Editing a minibinder against a FecR domain protein

The target was a FecR domain-containing protein from Alphaproteobacteria, possibly a single domain of the full protein. Its binding site centered on beta strands that offered backbone hydrogen bonds, with a helix alongside.

Target sequence: MDLETSRPFQIRTPHAIASVRGTLYAVDVSPGATAVFVVQGQVQVGRRTGPGTVLLRPGEGVDVSPGAPLTVRRWPRERVSRLLSRFGR

The starting minibinder, 75 residues long: MKKLKFKYFEFEDETTILGFNEKGNVVLPFESKNKKLVKKVLKYLEKKSKKSNEFKEIDLLKFEGEDYTILLIVQ

In silico complex, binder last:
Amino acid sequence: MDLETSRPFQIRTPHAIASVRGTLYAVDVSPGATAVFVVQGQVQVGRRTGPGTVLLRPGEGVDVSPGAPLTVRRWPRERVSRLLSRFGR
Amino acid sequence: MKKLKFKYFEFEDETTILGFNEKGNVVLPFESKNKKLVKKVLKYLEKKSKKSNEFKEIDLLKFEGEDYTILLIVQ
Repeated sequence: MDLETSRPFQIRTPHAIASVRGTLYAVDVSPGATAVFVVQGQVQVGRRTGPGTVLLRPGEGVDVSPGAPLTVRRWPRERVSRLLSRFGR
Repeated sequence: MKKLKFKYFEFEDETTILGFNEKGNVVLPFESKNKKLVKKVLKYLEKKSKKSNEFKEIDLLKFEGEDYTILLIVQ
């Protein structure tokens, strides 16, 4: 059972809440921002405190930082690919 | 996610925790150059795994001000 009964998994960081179902994604946290990148599936990303959410599709990412808009961008895959090859080969 | 087992690894420039599901697949790599942070996160993840048969969320708020990367592989 996948979509209707799939349990959403959340990663909560100082800046963002990333909510996912059956996906492959990376979360890169620094003192000033949380970056979320999606390789497969969809991830809804919102601010931990404050308004705004975006829906990320494969090849997309977002930086979440205080005071900056949530802008969906395409991300260089080298950051994620290196991490994946290390553990998902 | 179901209950996970965690292992700690050191590489040249990064320290990593690997989470393993019941089938032995890697599902939750956590990585940072800050070795002390990784050890703290490992204790958190192991405690959380012992208290629950299921991972519904990971809350990293108590590690504010740190640099790290987490990869979720959910299939």

All structures and binding outcomes described here were computed rather than measured.

In the starting model, binder residues 56 to 60 paired with the backbone of target Gln10 and Arg12, while binder residues 68 to 74 ran along target Thr23 to Val29. Binder Pro29 and Glu31 faced the target helix at Phe87 and Arg86. Each trial began from the best design so far.

The first trial, K56D, kept predicted binding steady. Binder Lys56 had placed a positive charge near target Arg7, and aspartate turned that pairing into a salt bridge while preserving the backbone hydrogen bond to target Gln10. The better charge match in this loop brought no clear benefit, and the edit was dropped.

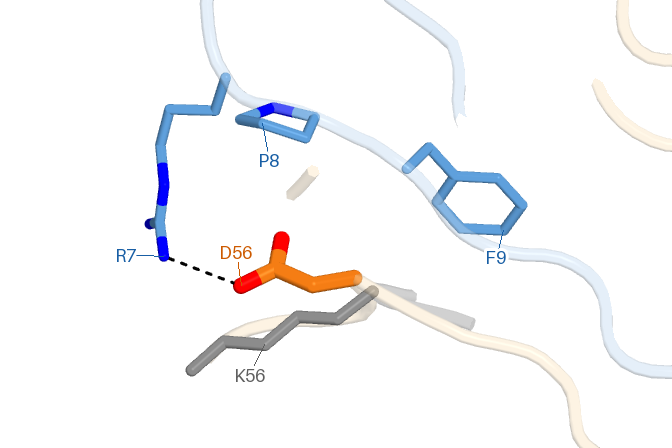
K56D beside target Arg7, Pro8 and Phe9, with the old side chain gray, the new one orange and target residues blue. The close-ups each come from a single predicted structure, whose polar contacts are dashed; the text goes by what most predictions agree on, which may be fewer bonds.

The predicted outcome for E31T, compared with the starting design, was a wash. This binder strand position gave up its salt bridge to target Arg86 and rested against target Phe87 instead. One contact may have compensated for the other, and glutamate stayed.

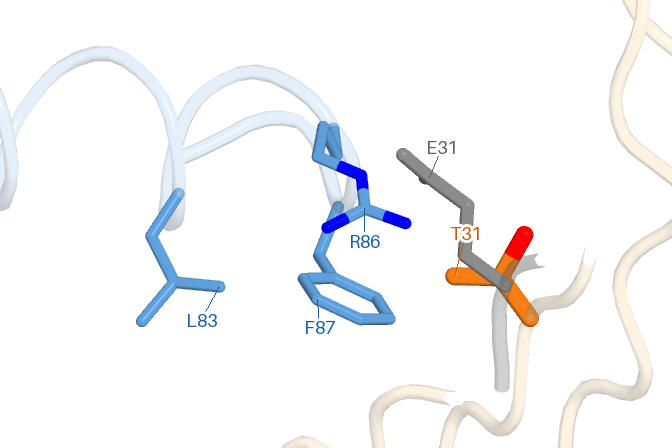
E31T with target Leu83, Arg86 and Phe87.

With E31D, F55M and L72W together, modelled affinity probably sank below that of the start. Binder Glu31 had paired with target Arg86, binder Phe55 had grazed target Phe9, and binder Leu72 had lain against target Phe9 and Tyr25. The variant could not be placed reliably and was discarded. Tryptophan may have crowded the paired strands, but no single edit could be blamed.

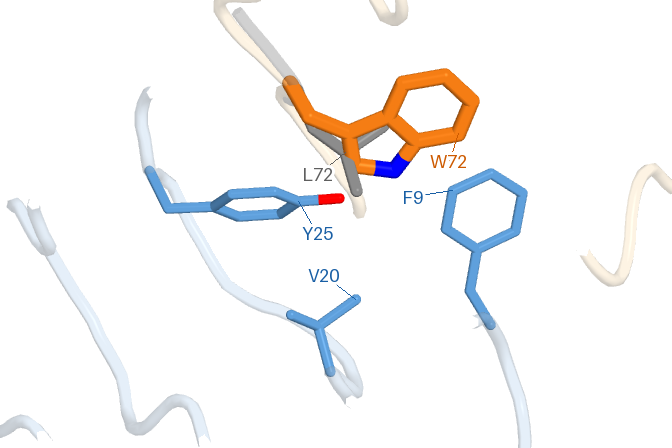
L72W with target Phe9, Val20 and Tyr25.

In the next trial, L72Q raised predicted binding. Glutamine kept the backbone hydrogen bond and packing with target Tyr25 but let go of target Phe9, which binder Leu28 now touched. A flexible side chain with a polar tip may have suited a partly exposed spot, although the contacts did not settle the reason. This became the best design so far.

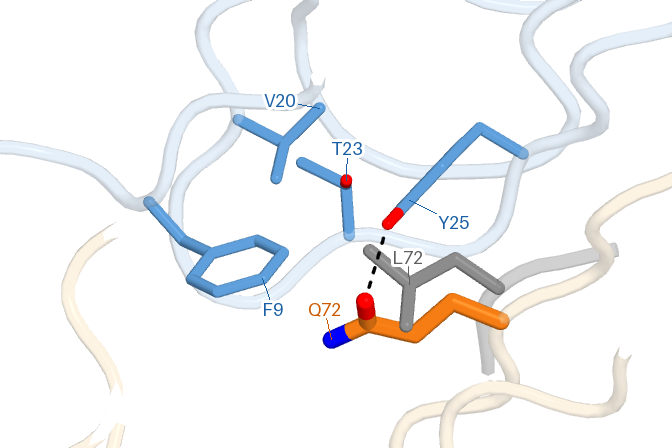
L72Q with target Phe9, Val20, Thr23 and Tyr25.

For L60V, the computed outcome against that new design was a large loss. Binder Leu60, in the loop just past a pairing strand, had made a backbone hydrogen bond with target Arg12. With valine, no dependable binding arrangement emerged. Valine is shorter and branches closer to the backbone, which may have disturbed the local geometry. Leucine was retained.

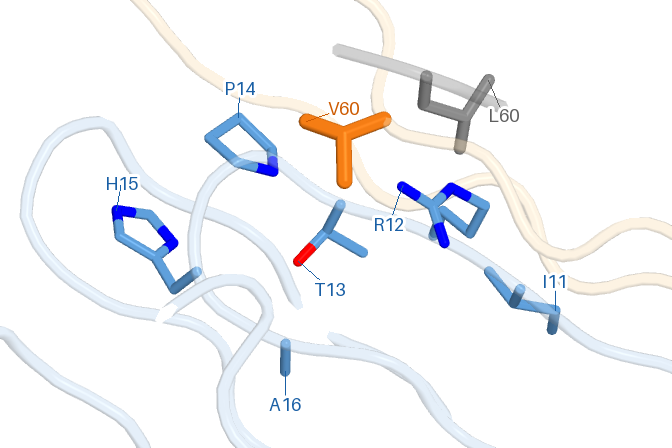
L60V laid onto the earlier design's pose, near target Ile11, Arg12, Thr13 and Pro14.

The L71F variant's predicted affinity probably fell far below the best design so far. Binder Leu71 had sat in the middle of its strand against target Ala26 and Phe87, where target strand and helix met. The variant had no trustworthy placement and was set aside. A rigid aromatic ring may have been too bulky for that space.

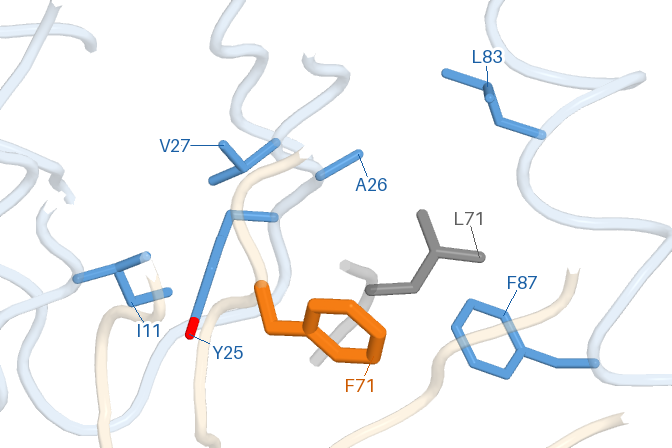
L71F laid onto the earlier design's pose, near target Ala26, Leu83 and Phe87.

Combining K56F, E57R and L71Q sharply lowered predicted binding. Binder Lys56 and Glu57 had both contacted target Gln10, but the new contacts could not be established. Arginine added positive charge near the target's arginines, and glutamine put a polar group where leucine had met target Ala26 and Phe87. Either could have hurt, as could the new phenylalanine, and none of the edits was kept.

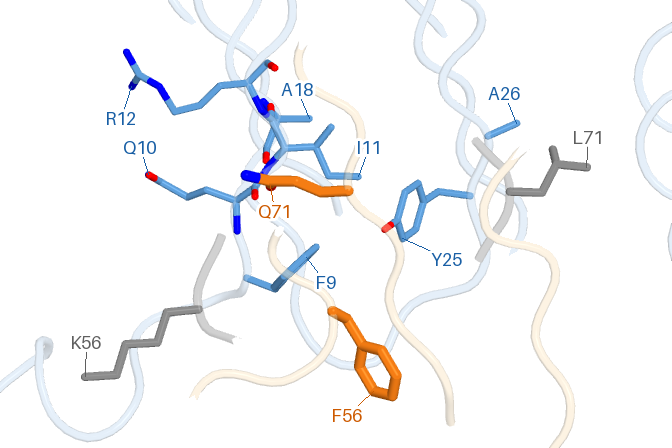
L71Q and K56F laid onto the earlier design's pose, near target Phe9, Gln10, Tyr25 and Ala26.

The predicted result for E31D alone was a loss, so it was dropped. The shorter aspartate still formed a salt bridge with target Arg86 and also touched target Phe87, while binder Phe55 lost contact with target Phe9. Holding a negative charge against a hydrophobic ring may have been costly, though the contacts gave no clear explanation.

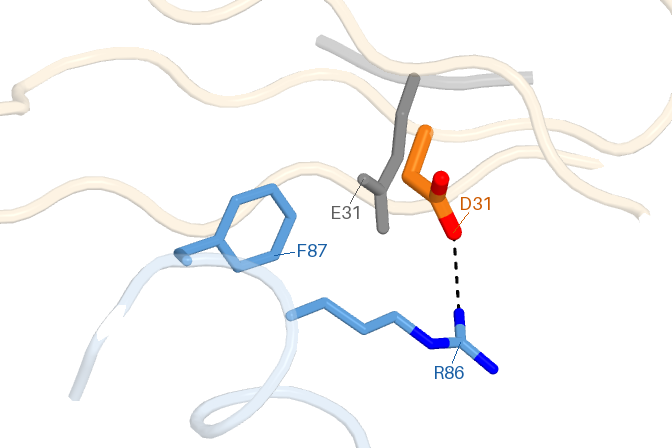
E31D with target Arg86 and Phe87.

With P29E, E31I and E57D, modelled affinity probably rose far above the best design so far. Binder Glu29 kept proline's contact with target Phe87, and binder Ile31 traded the salt bridge for packing against target Arg86 and Phe87. Binder Asp57 added a hydrogen bond to the backbone of target Gln10, as binder Lys56 lost its own. Binder Gln72 and Val74 also settled against target Phe9.

Isoleucine plausibly suited the helix's nonpolar surface, and removing proline may have helped the binder strand. The credit belonged to the group, and all three edits were carried forward.

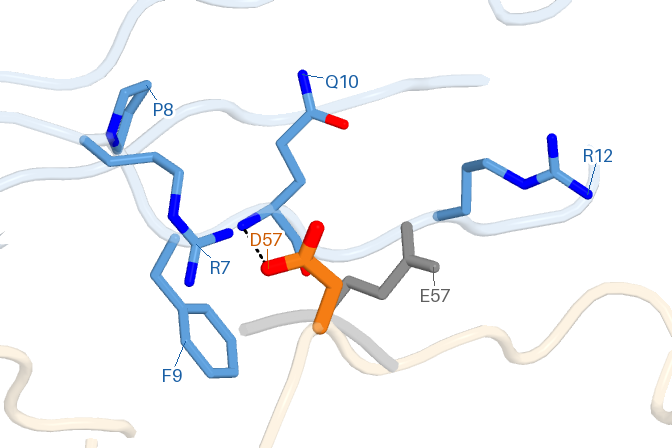
E57D with target Arg7, Phe9, Gln10 and Arg12.

Next, L61S improved predicted binding and was kept. In a binder loop, Leu61 had leaned on target Arg12, Pro14 and Arg48, whereas serine only brushed them. Less contact was no handicap here, perhaps because a small polar residue suited those charged surroundings better than a greasy one.

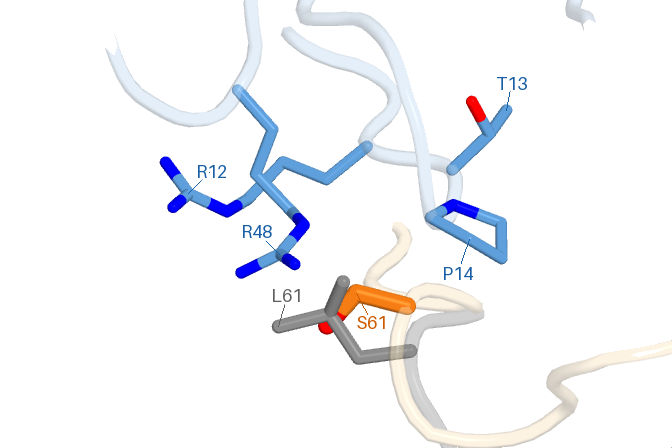
L61S with target Arg12, Thr13, Pro14 and Arg48.

Against the best design so far, E29V came out as a predicted tie and was not adopted. Valine lay against target Phe87 just as glutamate had, while binder Asp59 lost a salt bridge to target Arg12. The negative charge at binder position 29 thus seemed dispensable.

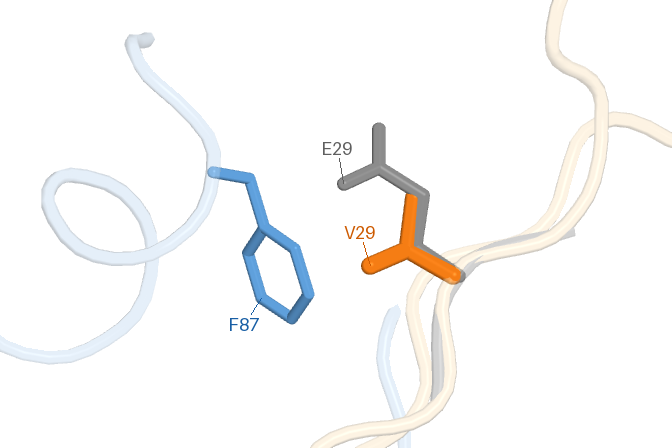
E29V beside target Phe87.

The I70F variant's computed affinity probably dropped below the best design so far. Phenylalanine preserved the binder strand's backbone hydrogen bond with target Val27 and added packing against target Ile11 and Tyr25. However, binder Ile31 lost target Phe87, binder Thr69 lost its hydrogen bond to target Arg86, and binder Asp59 lost its salt bridge to target Arg12. The ring may have gained its contacts by shifting the surrounding interface, and isoleucine stayed.

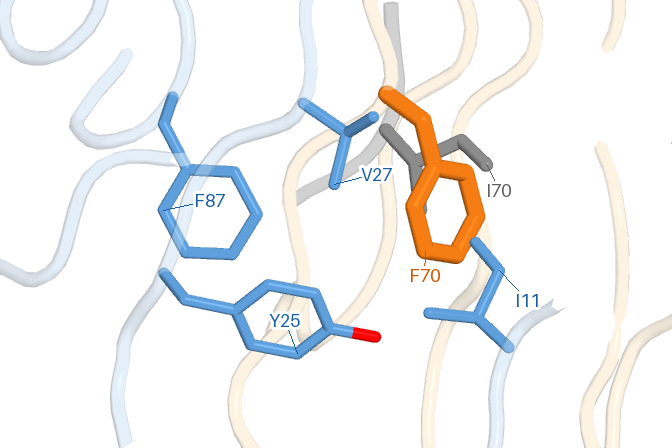
I70F with target Ile11, Tyr25, Val27 and Phe87.

Together, F55I, D57E and T69S raised predicted binding. Binder position 55 only skimmed target Phe9, before and after. Restoring binder Glu57 exchanged the hydrogen bond to target Gln10 for salt bridges with target Arg7 and Arg12, while binder Lys56 regained its backbone bond and binder Asp59 lost its salt bridge. Binder Ser69 kept threonine's hydrogen bonds to target Asp28 and Arg86. Glutamate's longer reach may have helped, but its effect was not isolated. All three edits went forward.

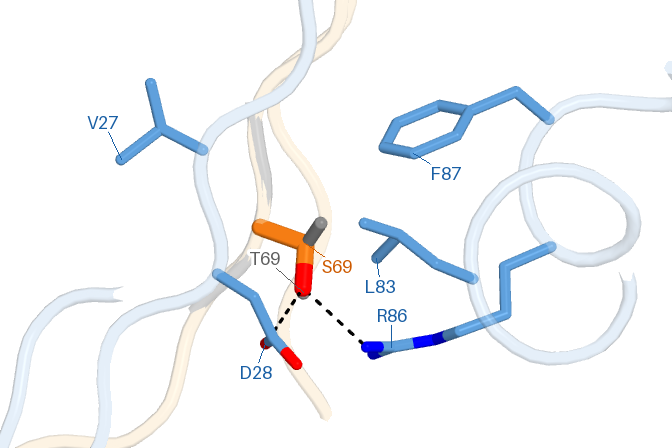
T69S with target Asp28, Arg86 and Phe87.

The modelled outcome for E14A was a wash. Binder Glu14 had reached from a loop to form a salt bridge with target Arg86, while alanine made no lasting contact. Binder Ile31 also slipped off that arginine. The bridge apparently contributed little, but with no gain the edit was left out.

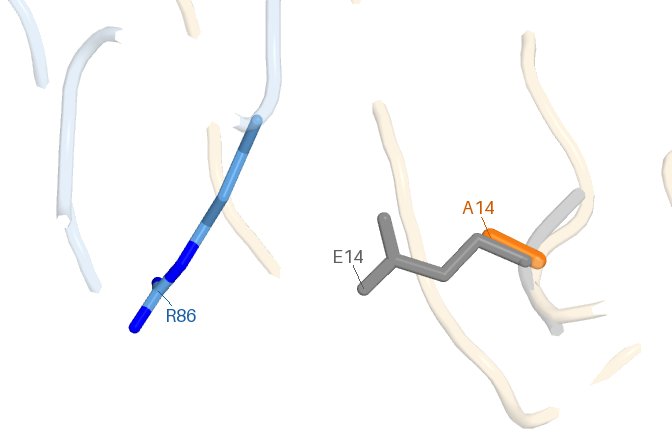
E14A near target Arg86.

With F63I, L71Y and Q72Y, predicted affinity probably sank far below the best design so far. Binder position 63 still only grazed target Pro14. Binder Tyr71 kept target Ala26 and Phe87 but exchanged target Leu24 and Arg89 for Leu83 and Arg86, and binder Glu29 and Ile31 both lost target Phe87. Binder Tyr72 kept the backbone pairing with target Tyr25 but lacked glutamine's additional hydrogen bond to it. Added bulk may have displaced the helix contacts, consistent with L71F, although these edits were not separated. All were discarded.

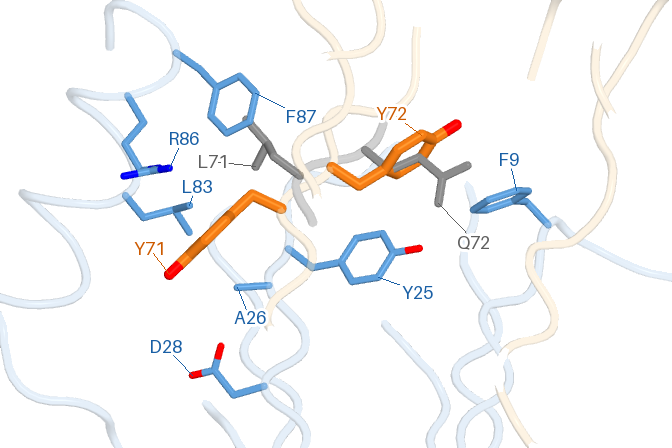
L71Y and Q72Y with target Phe9, Tyr25, Ala26, Leu83, Arg86 and Phe87.

D67N left predicted binding steady and was not kept. In a binder loop, Asp67 had rested on target Ser30, while asparagine made only glancing contact with target Val29, Ser30 and Pro31. Neither the charge nor the closer contact appeared important.

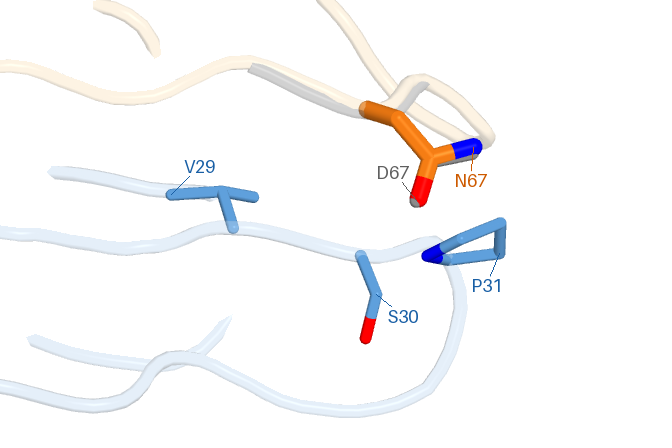
D67N with target Val29, Ser30 and Pro31.

The K56L variant's expected affinity probably stayed level with the best design so far, so lysine remained. Leucine added packing against target Arg7 and preserved the backbone hydrogen bond to target Gln10, while binder Ile31 and Glu57 lost some packing. As with K56D, the side chain here seemed to matter little.

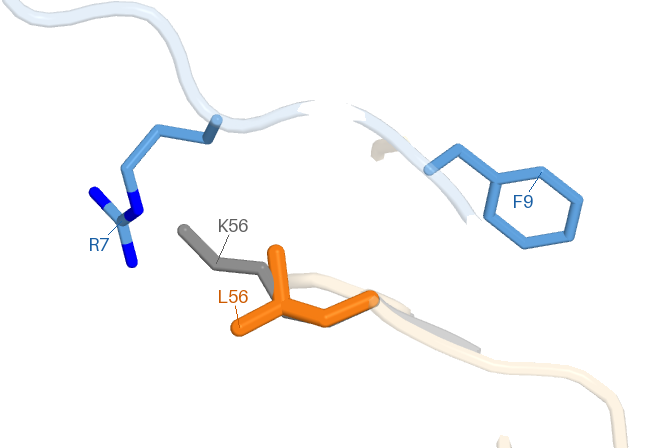
K56L with target Arg7 and Phe9.

The best design overall carried P29E, E31I, F55I, L61S, T69S and L72Q, with binder position 57 back at its original glutamate. It was predicted to bind far better than the start, with a confidently modelled interface.

Final sequence: MKKLKFKYFEFEDETTILGFNEKGNVVLEFISKNKKLVKKVLKYLEKKSKKSNEIKEIDLSKFEGEDYSILQIVQ

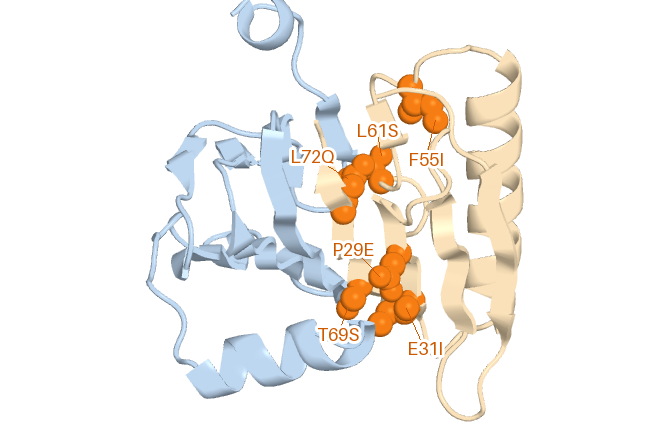
The final complex, with the target pale blue, the binder pale orange and side chains that differ from the start as orange spheres.

The predictions favored a binder anchored by backbone pairing, with binder residues 56 to 60 along target Gln10 and Arg12, and binder residues 68 to 74 along target Gly22 to Val29. Within that frame they preferred leucine at binder positions 60 and 71, isoleucine at 70, and glutamine at 72 against target Tyr25. A small polar serine was favored over leucine at binder position 61. With support only from combined edits, they also favored hydrophobic binder Ile31 against the target helix, acidic binder Glu57 near target Arg7 and Arg12, and binder Ser69 bonding to target Asp28 and Arg86.

The changes to avoid, by these predictions, were aromatic rings at binder positions 70 and 71, valine at 60 and aspartate at 31. Aromatics at 72 and glutamine at 71 were suspect too, though tried only in combinations. Changing charge at binder positions 14, 29, 56 and 67 made little difference, suggesting that this target rewarded a good fit along the paired strands more than charge matching at the edges.